# Changing a minibinder against an AcrR family regulator

The target is an AcrR family DNA-binding transcriptional regulator from Actinomycetes.

Target sequence: MSVHRRDADATREKILAAAVVEFTEHGYARAGVRQIAERAGVTAMMINRYFGSKQGLFAEAVHRSFAPPTIVGDERRGLPDAFGHALAERTAPGAERLDPFLLMLRSAADPEAAEIVREGIETHVGARFAALLDGPDAEVRAQLGLALAAGTWLLRAVIGTGALAGAGNDRLADLLSDMLQPLVEP

Starting binder sequence: MRRLRYSDYYNIRVSRNPDGTLTIRLGGITFTYDPDTLELIDIEGAEDLSDEVLRLARFYAAYRAIKYRR

Modelled complex:
Amino acid sequence: MSVHRRDADATREKILAAAVVEFTEHGYARAGVRQIAERAGVTAMMINRYFGSKQGLFAEAVHRSFAPPTIVGDERRGLPDAFGHALAERTAPGAERLDPFLLMLRSAADPEAAEIVREGIETHVGARFAALLDGPDAEVRAQLGLALAAGTWLLRAVIGTGALAGAGNDRLADLLSDMLQPLVEP
Amino acid sequence: MRRLRYSDYYNIRVSRNPDGTLTIRLGGITFTYDPDTLELIDIEGAEDLSDEVLRLARFYAAYRAIKYRR
Repeated sequence: MSVHRRDADATREKILAAAVVEFTEHGYARAGVRQIAERAGVTAMMINRYFGSKQGLFAEAVHRSFAPPTIVGDERRGLPDAFGHALAERTAPGAERLDPFLLMLRSAADPEAAEIVREGIETHVGARFAALLDGPDAEVRAQLGLALAAGTWLLRAVIGTGALAGAGNDRLADLLSDMLQPLVEP
Repeated sequence: MRRLRYSDYYNIRVSRNPDGTLTIRLGGITFTYDPDTLELIDIEGAEDLSDEVLRLARFYAAYRAIKYRR
């Protein structure tokens, strides 16, 4: 076995995980560095050493939440189906996964946090999506795909409107795929 | 070299084992972590992983341990 035993900084990952929990539960403005430190079992000084500031910590939490290809992958072929299935799975009731939309939603009222979120989305999701598209208006078409994802997330997972919350995942995935298709292949 | 596919990332599963350790399943790879130290105990299903994948698995272990701490 050639897996390297990295001395990964477990402390850094604990702080980041605690921050994602606190920012998701309370939003940027209400989540305090002290509360994050307590949840992570560290001092506020250690947070400043690893991340510089609350803003730096939040930027990293945003990057961690959006950097993995969770809704938009790296392959154009089959993109509408992959998108539909990922979005249906990520918005299903009872998911014990990161909720990047809730992190964003609860933080966007703060102007400083909103700027960090916008940059993170554009860097990690928008650019990746647009790079998979050909033809005119690829960036706009990609952002319309993101709007579909955000709207579905908001109504199904956050608000819980009856038709979306009650929809079967496979059927919802198919409907979402059909809606994305003309954005990928206009 | 085998790369994880898009679908692998949205199917991440985290669970607690009877002995208290955490299992993270990502892309057919199974990681086992100590929830207190975040030390990697075991990897099944892969022989050569990038630092990015290892860091991501550790983050999910930390997230699970912290989110469900009192």

None of these binders has been made or tested, so every structure and binding effect described here is a prediction.

## Round 1

The binder takes lysine in place of Ala46, a loop residue with no lasting contact with the target. The change is likely a wash.

Lys46 finds no partner either, which probably explains why the added charge matters so little. The starting design remains the baseline.

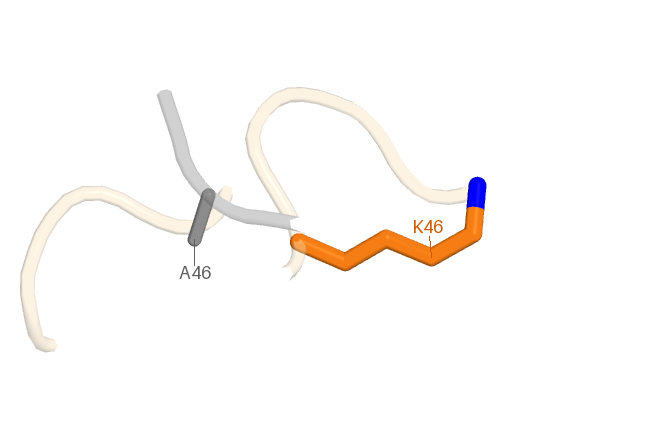
Lysine in place of binder Ala46, with the old side chain gray and the new one orange; target residues, blue in these close-ups, are too distant to appear here. Each close-up shows one of several predicted models, with close polar atoms joined by dashes; the discussion ignores those that don't recur across predictions.

## Round 2

The binder takes proline in place of Asp48 and tyrosine in place of Arg58. Asp48 lies in a loop without steady target contact, while Arg58, in the second helix, rests against target Glu13. According to the structural model, the pair increases binding.

Pro48 makes no steady contact, but Tyr58 spreads across target Ala10, Glu13 and Lys14. An uncharged ring may suit the methyl group and side-chain stems on this target helix, although this round cannot divide the credit. Both changes enter the baseline.

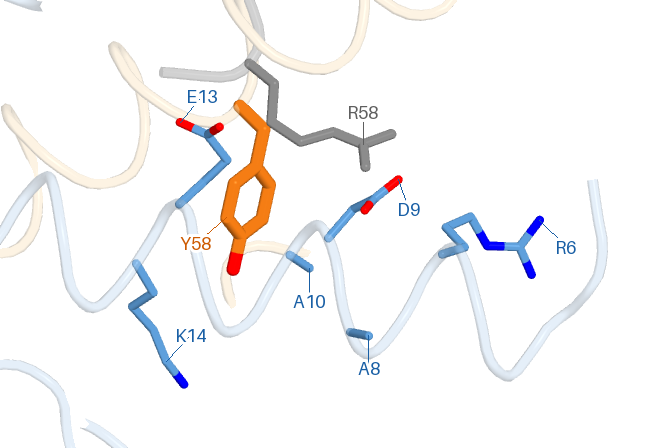
Tyrosine in place of binder Arg58, with target Arg6, Asp9, Ala10, Glu13 and Lys14.

## Round 3

The binder's second helix takes phenylalanine in place of Asp51 and asparagine in place of Lys67. Asp51 grazes target Met1, and Lys67 brushes target Val21 and Glu25. The predicted effect, relative to the baseline, is to reduce binding sharply.

Phe51 lies against target Asp9 and Asn67 against target Val21, while binder Tyr58 loses touch with target Lys14. A greasy ring beside a carboxylate and a polar amide beside a valine are both plausible mismatches. Neither change is kept.

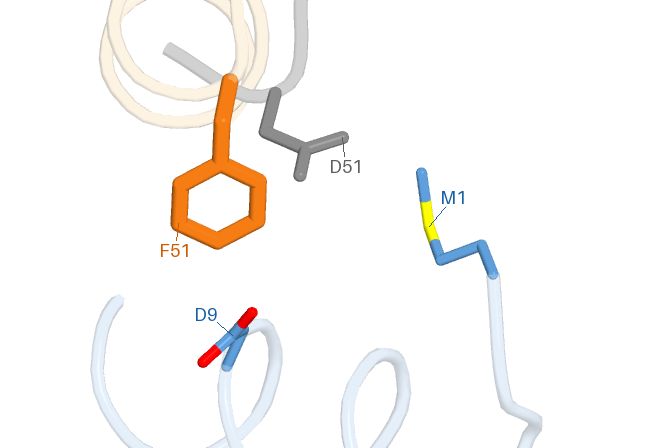
Phenylalanine in place of binder Asp51, with target Met1 and Asp9.

## Round 4

The binder's fourth strand takes asparagine in place of Leu38, which leans on target Lys14. Swapped into the baseline, the change does not appreciably alter predicted binding.

Asn38 hydrogen-bonds through its backbone to target Lys14, bonds to the backbone of target Arg39 and touches target Ala40. Binder Glu39 gains a salt bridge to target Lys14, but some packing by binder Tyr9, Tyr10 and Tyr58 disappears. Gains and losses may cancel, and Leu38 stays.

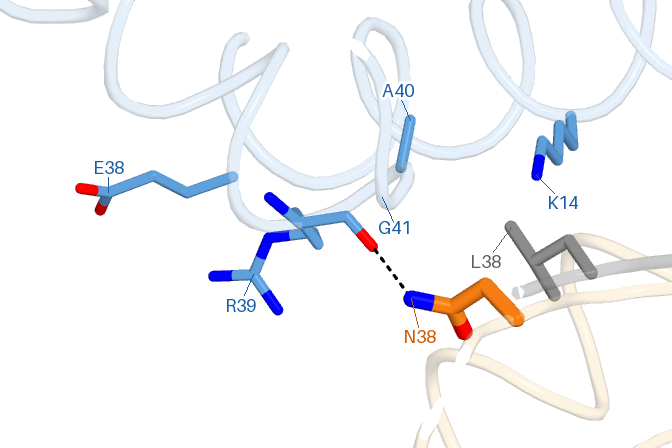
Asparagine in place of binder Leu38, with the old binder laid onto the new pose near target Lys14, Arg39 and Ala40.

## Round 5

The binder takes glutamine in place of Tyr60, a second-helix residue that sits against target Leu98. In the computed evaluation, the change hurts binding.

Gln60 holds no steady contact. The ring probably supplies a broad hydrophobic face for the leucine that a flexible, polar side chain cannot replace. Tyr60 stays.

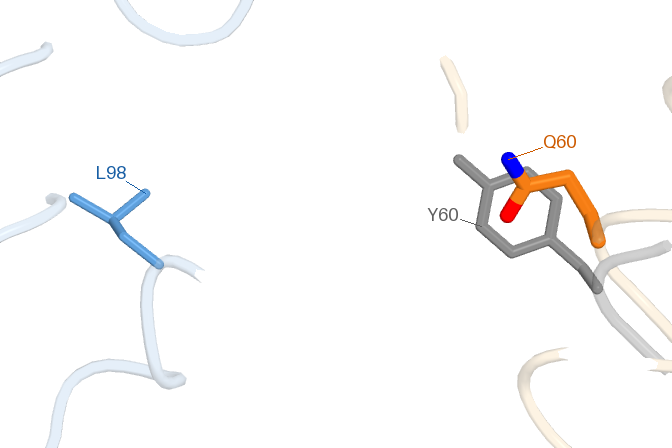
Glutamine in place of binder Tyr60, with target Leu98.

## Round 6

The binder takes phenylalanine in place of Tyr9 and lysine in place of Ile66. Tyr9, in the first helix, meets target Pro68 and Pro69. Ile66, in the second, nestles against target Ala18, Val21 and Arg39. Bearing these substitutions, the binder is predicted to bind far less strongly.

The variant cannot be placed on the target with confidence, so its contacts are unknown. Lys66 is the more natural suspect, since it would bring a positive charge to a hydrophobic patch beside an arginine, but the lost hydroxyl at position 9 could also matter. The baseline stands.

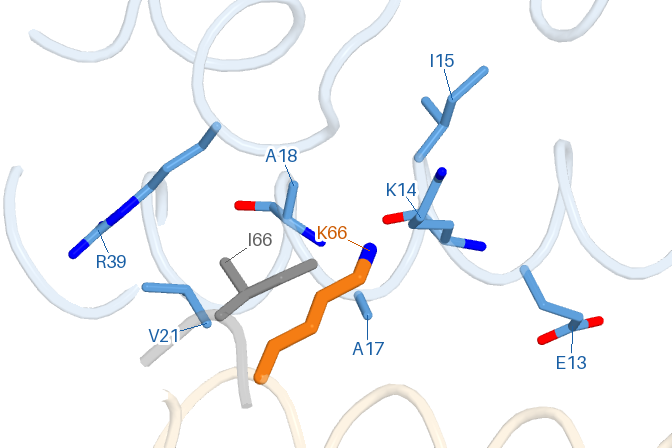
Lysine in place of binder Ile66, with the variant laid onto the earlier design's pose near target Lys14, Ala18, Val21 and Arg39.

## Round 7

The binder takes glutamate in place of Asp51, the helical residue that skims target Met1. The change is likely to make little difference.

Glu51 comes near the like charge of target Asp9 without an evident penalty. The position seems to accept either acid, perhaps because the side chain can stay in water. Asp51 is retained.

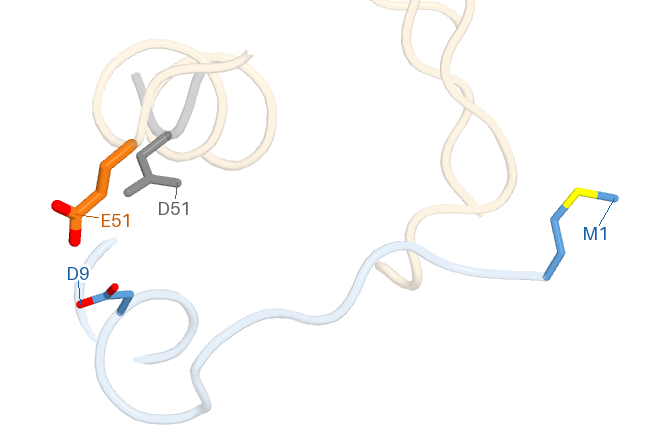
Glutamate in place of binder Asp51, with target Met1 and Asp9.

## Round 8

The binder takes arginine in place of Tyr58, which covers target Ala10, Glu13 and Lys14. This restores the starting residue while leaving Pro48 in place. According to the structural model, the reversal decreases binding.

Arg58 touches target Ala10 and Glu13 and hydrogen-bonds to the backbone of target Arg6, but it no longer packs against target Lys14. Because only position 58 differs, the comparison shows that tyrosine is favored over arginine in its own right. Covering this surface with an uncharged group appears to be worth more than the hydrogen bond. Tyr58 stays.

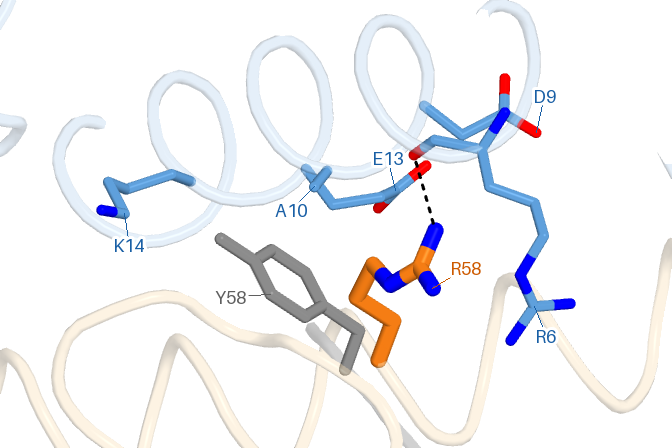
Arginine in place of binder Tyr58, with target Arg6, Ala10, Glu13 and Lys14.

## Round 9

The binder takes lysine in place of Tyr10 and methionine in place of Ile66. Tyr10, in the first helix, contacts target Ala86, and Ile66 contacts target Ala18, Val21 and Arg39. What this variant is expected to do to binding is reduce it.

Lys10 gives up target Ala86 and only grazes the positively charged target Arg97. Met66 lies along target Lys14, Ala17, Ala18 and Arg39, with a backbone hydrogen bond to the last, but leaves Val21. Either lost hydrophobic contact could be responsible, and both changes are dropped.

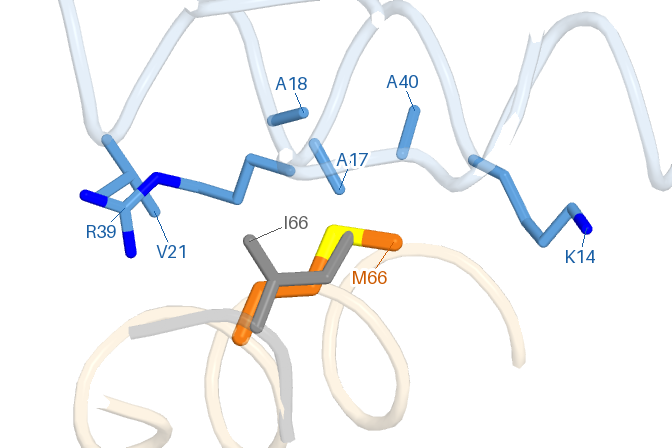
Methionine in place of binder Ile66, with target Lys14, Ala17, Ala18, Val21 and Arg39.

## Round 10

The binder's second helix takes phenylalanine in place of Arg55 and lysine in place of Tyr68. Arg55 packs against target Glu13 and forms a salt bridge with it, while Tyr68 lightly touches target Glu96. Introduced into the baseline, the pair severely impairs predicted binding.

Phe55 contacts target Arg6, Asp9, Ala10 and Glu13, and Lys68 has no steady partner. The ring may be covering acidic groups without compensating their charge, though a cost from Lys68 cannot be excluded. The baseline is unchanged.

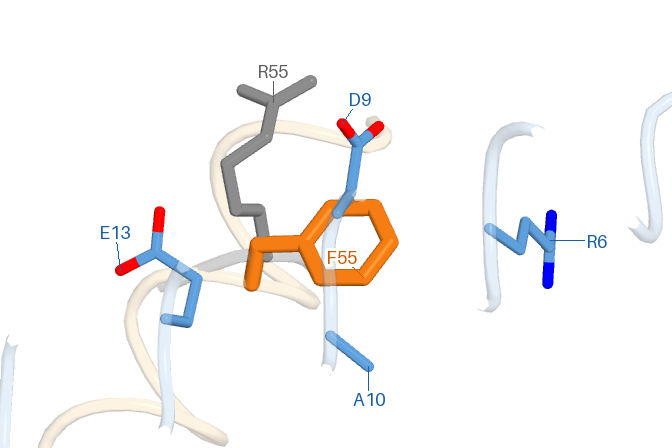
Phenylalanine in place of binder Arg55, with target Arg6, Asp9, Ala10 and Glu13.

## Round 11

The binder takes phenylalanine in place of Tyr6 and isoleucine in place of Val14. Tyr6, in the first helix, rests on target Pro69, Gly73 and Asp74. Val14, in the first strand, just reaches target Glu96. Evaluated computationally, the pair neither helps nor hurts binding.

Phe6 shifts to target Ile71, Val72, Gly73, Ala82 and Ala86, and Ile14 settles against target Glu96. This largely nonpolar patch seems to accept a ring without its hydroxyl, unless the two changes offset each other. Neither is carried forward.

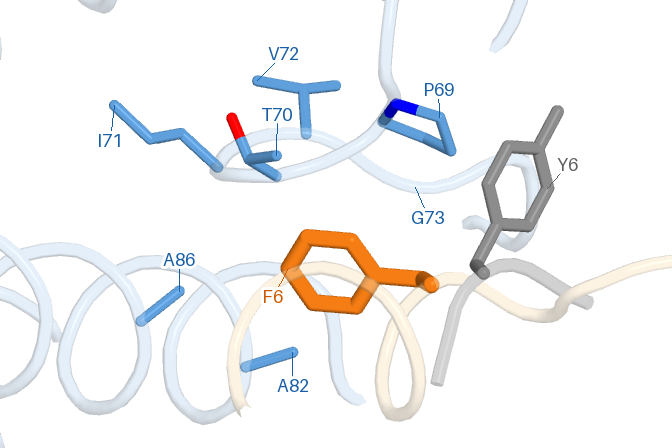
Phenylalanine in place of binder Tyr6, with target Pro69, Ile71, Val72, Gly73, Ala82 and Ala86.

## Round 12

The binder's second helix takes tyrosine in place of both Arg55 and Lys67. Arg55 forms its salt bridge with target Glu13, and Lys67 sits at the fringe of target Val21 and Glu25. With these substitutions, the binder is expected to bind much less strongly.

Tyr55 touches target Met1, Asp9 and Glu13, and Tyr67 meets target Arg97. As in round 10, a ring at position 55 removes the salt bridge, which suggests that the charge matters. However, Lys67 was also replaced in the unfavorable round 3, so either position could contribute. Both original residues stay.

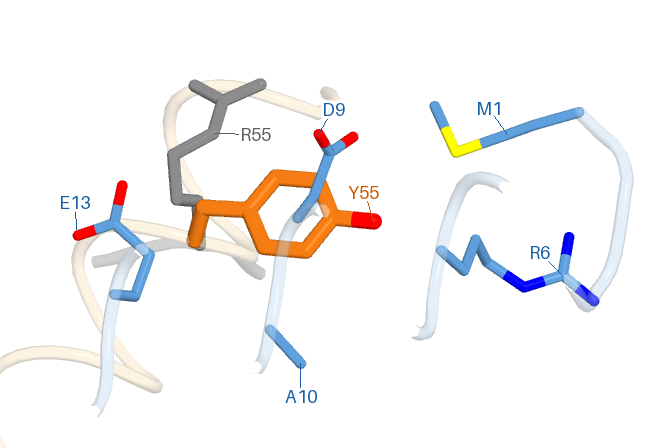
Tyrosine in place of binder Arg55, with target Met1, Asp9 and Glu13.

## Round 13

The binder takes leucine in place of Tyr58, the second-helix residue lying over target Ala10, Glu13 and Lys14. The change is likely an improvement.

Leu58 packs against target Asp9, Ala10 and Glu13. Farther away, binder Tyr10 trades target Ala86 for Arg90 and Arg97, hydrogen-bonding to Arg90. Binder Tyr9 releases target Pro68, and binder Leu38 stops packing against target Lys14.

The predicted order at position 58 is now leucine, then tyrosine, then arginine, so contact with target Lys14 is evidently not the deciding feature. A compact, helix-friendly hydrophobic side chain probably fits best over target Ala10. Leu58 joins the baseline.

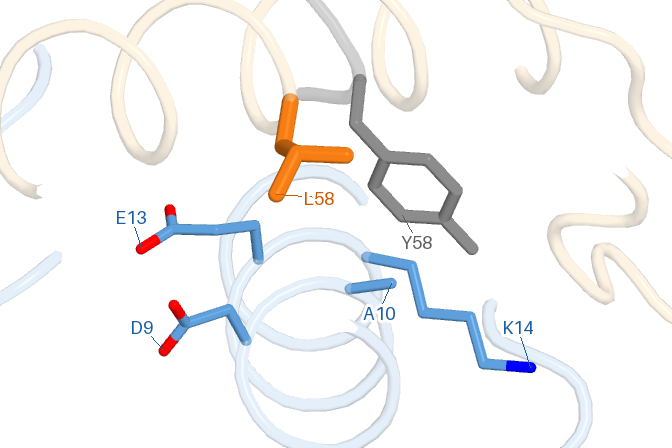
Leucine in place of binder Tyr58, with target Asp9, Ala10, Glu13 and Lys14.

## Round 14

The binder takes aspartate in place of Glu39 and histidine in place of Tyr60. Glu39, in the fourth strand, has only a glancing contact with target Lys14, while Tyr60 lies against target Leu98. According to the structural model, the pair weakens binding.

Asp39 forms a salt bridge with target Lys14, but His60 merely brushes target Pro68 and Leu98. Binder Tyr9 and Tyr10 also lose their packing on target Pro69 and Arg97, respectively. Together with round 5, this suggests that a smaller, more polar residue at position 60 is costly, though Asp39 is not tested alone. Both changes are set aside.

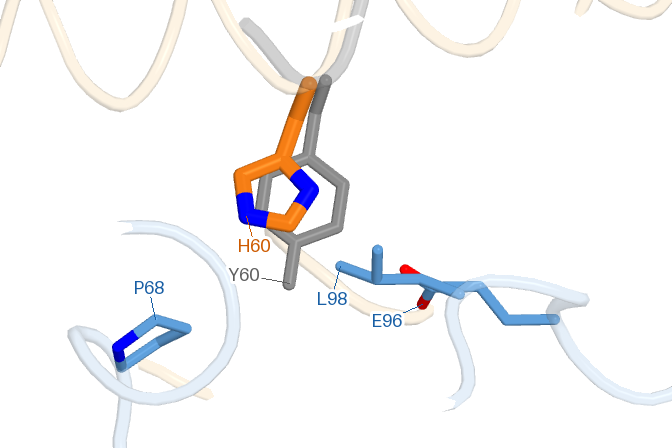
Histidine in place of binder Tyr60, with target Pro68, Glu96 and Leu98.

## Round 15

The binder takes leucine in place of Glu47, a loop residue in faint contact with target Met1. Relative to the baseline, this variant reduces predicted binding.

Leu47 has no steady partner, so local contacts do not explain the result. Distant shifts may contribute: binder Tyr63 gains contacts with target Ala17 and Asp99, but binder Phe59 leaves target Leu98, binder Tyr9 and Tyr10 lose packing, and binder Lys67 approaches the like-charged target Arg97. Glu47 stays.

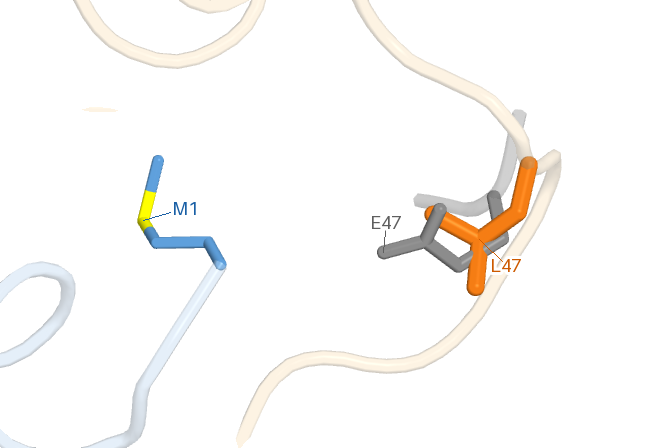
Leucine in place of binder Glu47, with target Met1.

## Round 16

The binder takes glutamate in place of Phe59, a second-helix residue surrounded by target Glu13, Leu16, Ala17, Val20, Arg64 and Leu98. Swapped into the baseline, the change greatly impairs modelled binding.

No reliable placement on the target emerges. The likely reason is that the change empties a mostly hydrophobic pocket and asks it to accept a carboxylate, close to the target's own Glu13. Phe59 stays.

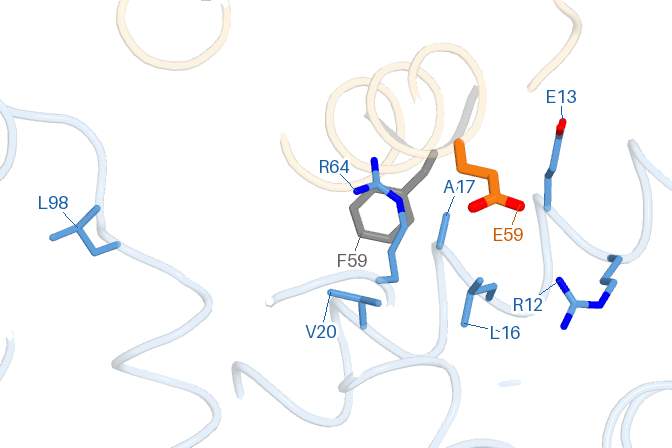
Glutamate in place of binder Phe59, with target Glu13, Leu16, Ala17, Val20, Arg64 and Leu98.

## The resulting design

The best design is the baseline from round 13, with proline in place of Asp48 and leucine in place of Arg58. Its predicted binding is far better than that of the starting design, and its interface is modelled with confidence. The separate contribution of Pro48 remains unknown.

Final binder sequence: MRRLRYSDYYNIRVSRNPDGTLTIRLGGITFTYDPDTLELIDIEGAEPLSDEVLRLALFYAAYRAIKYRR

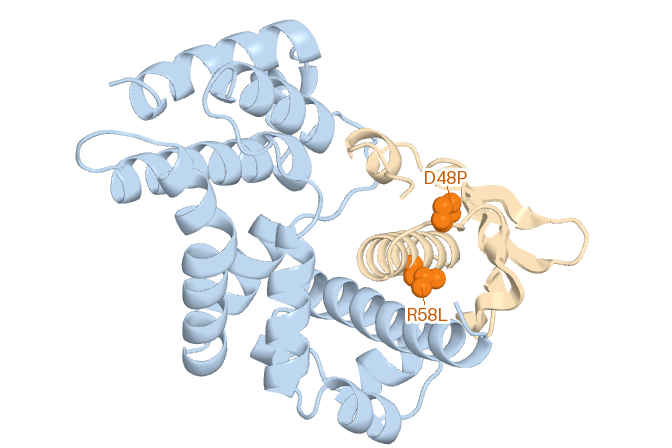
The whole final complex, with the target pale blue, the binder pale orange and the side chains that differ from the start shown as orange spheres.

## What this target wants from a binder

The predictions favor a hydrophobic face on the binder's second helix. Single changes support Phe59 in the pocket lined by target Leu16, Ala17, Val20 and Leu98, Tyr60 against target Leu98, and a compact nonpolar residue such as Leu58 over target Ala10. Binder Tyr63 and Ile66 extend this face toward target Val21 and Ala18, although Tyr63 is never varied and Ile66 only in pairs.

Around that core, the models favor complementary charges. In the final complex, binder Asp51, Arg55 and Lys67 form salt bridges with target Arg5, Asp9 and Glu96, respectively. On the first helix, binder Tyr6 and Tyr9 rest against target Pro69, and binder Tyr10 meets target Arg90 and Arg97. The evidence for keeping these charges and rings comes mostly from paired changes and is less certain.

The predictions argue against charged or small polar residues in the hydrophobic face, against leucine at loop position 47 and, more tentatively, against rings at positions 51 and 55, beside the target's acids. Binder positions 38 and 46 tolerate the changes tried, as does position 51 when it stays acidic. Throughout, a new contact appears to be worth little unless its chemistry suits the surface it covers.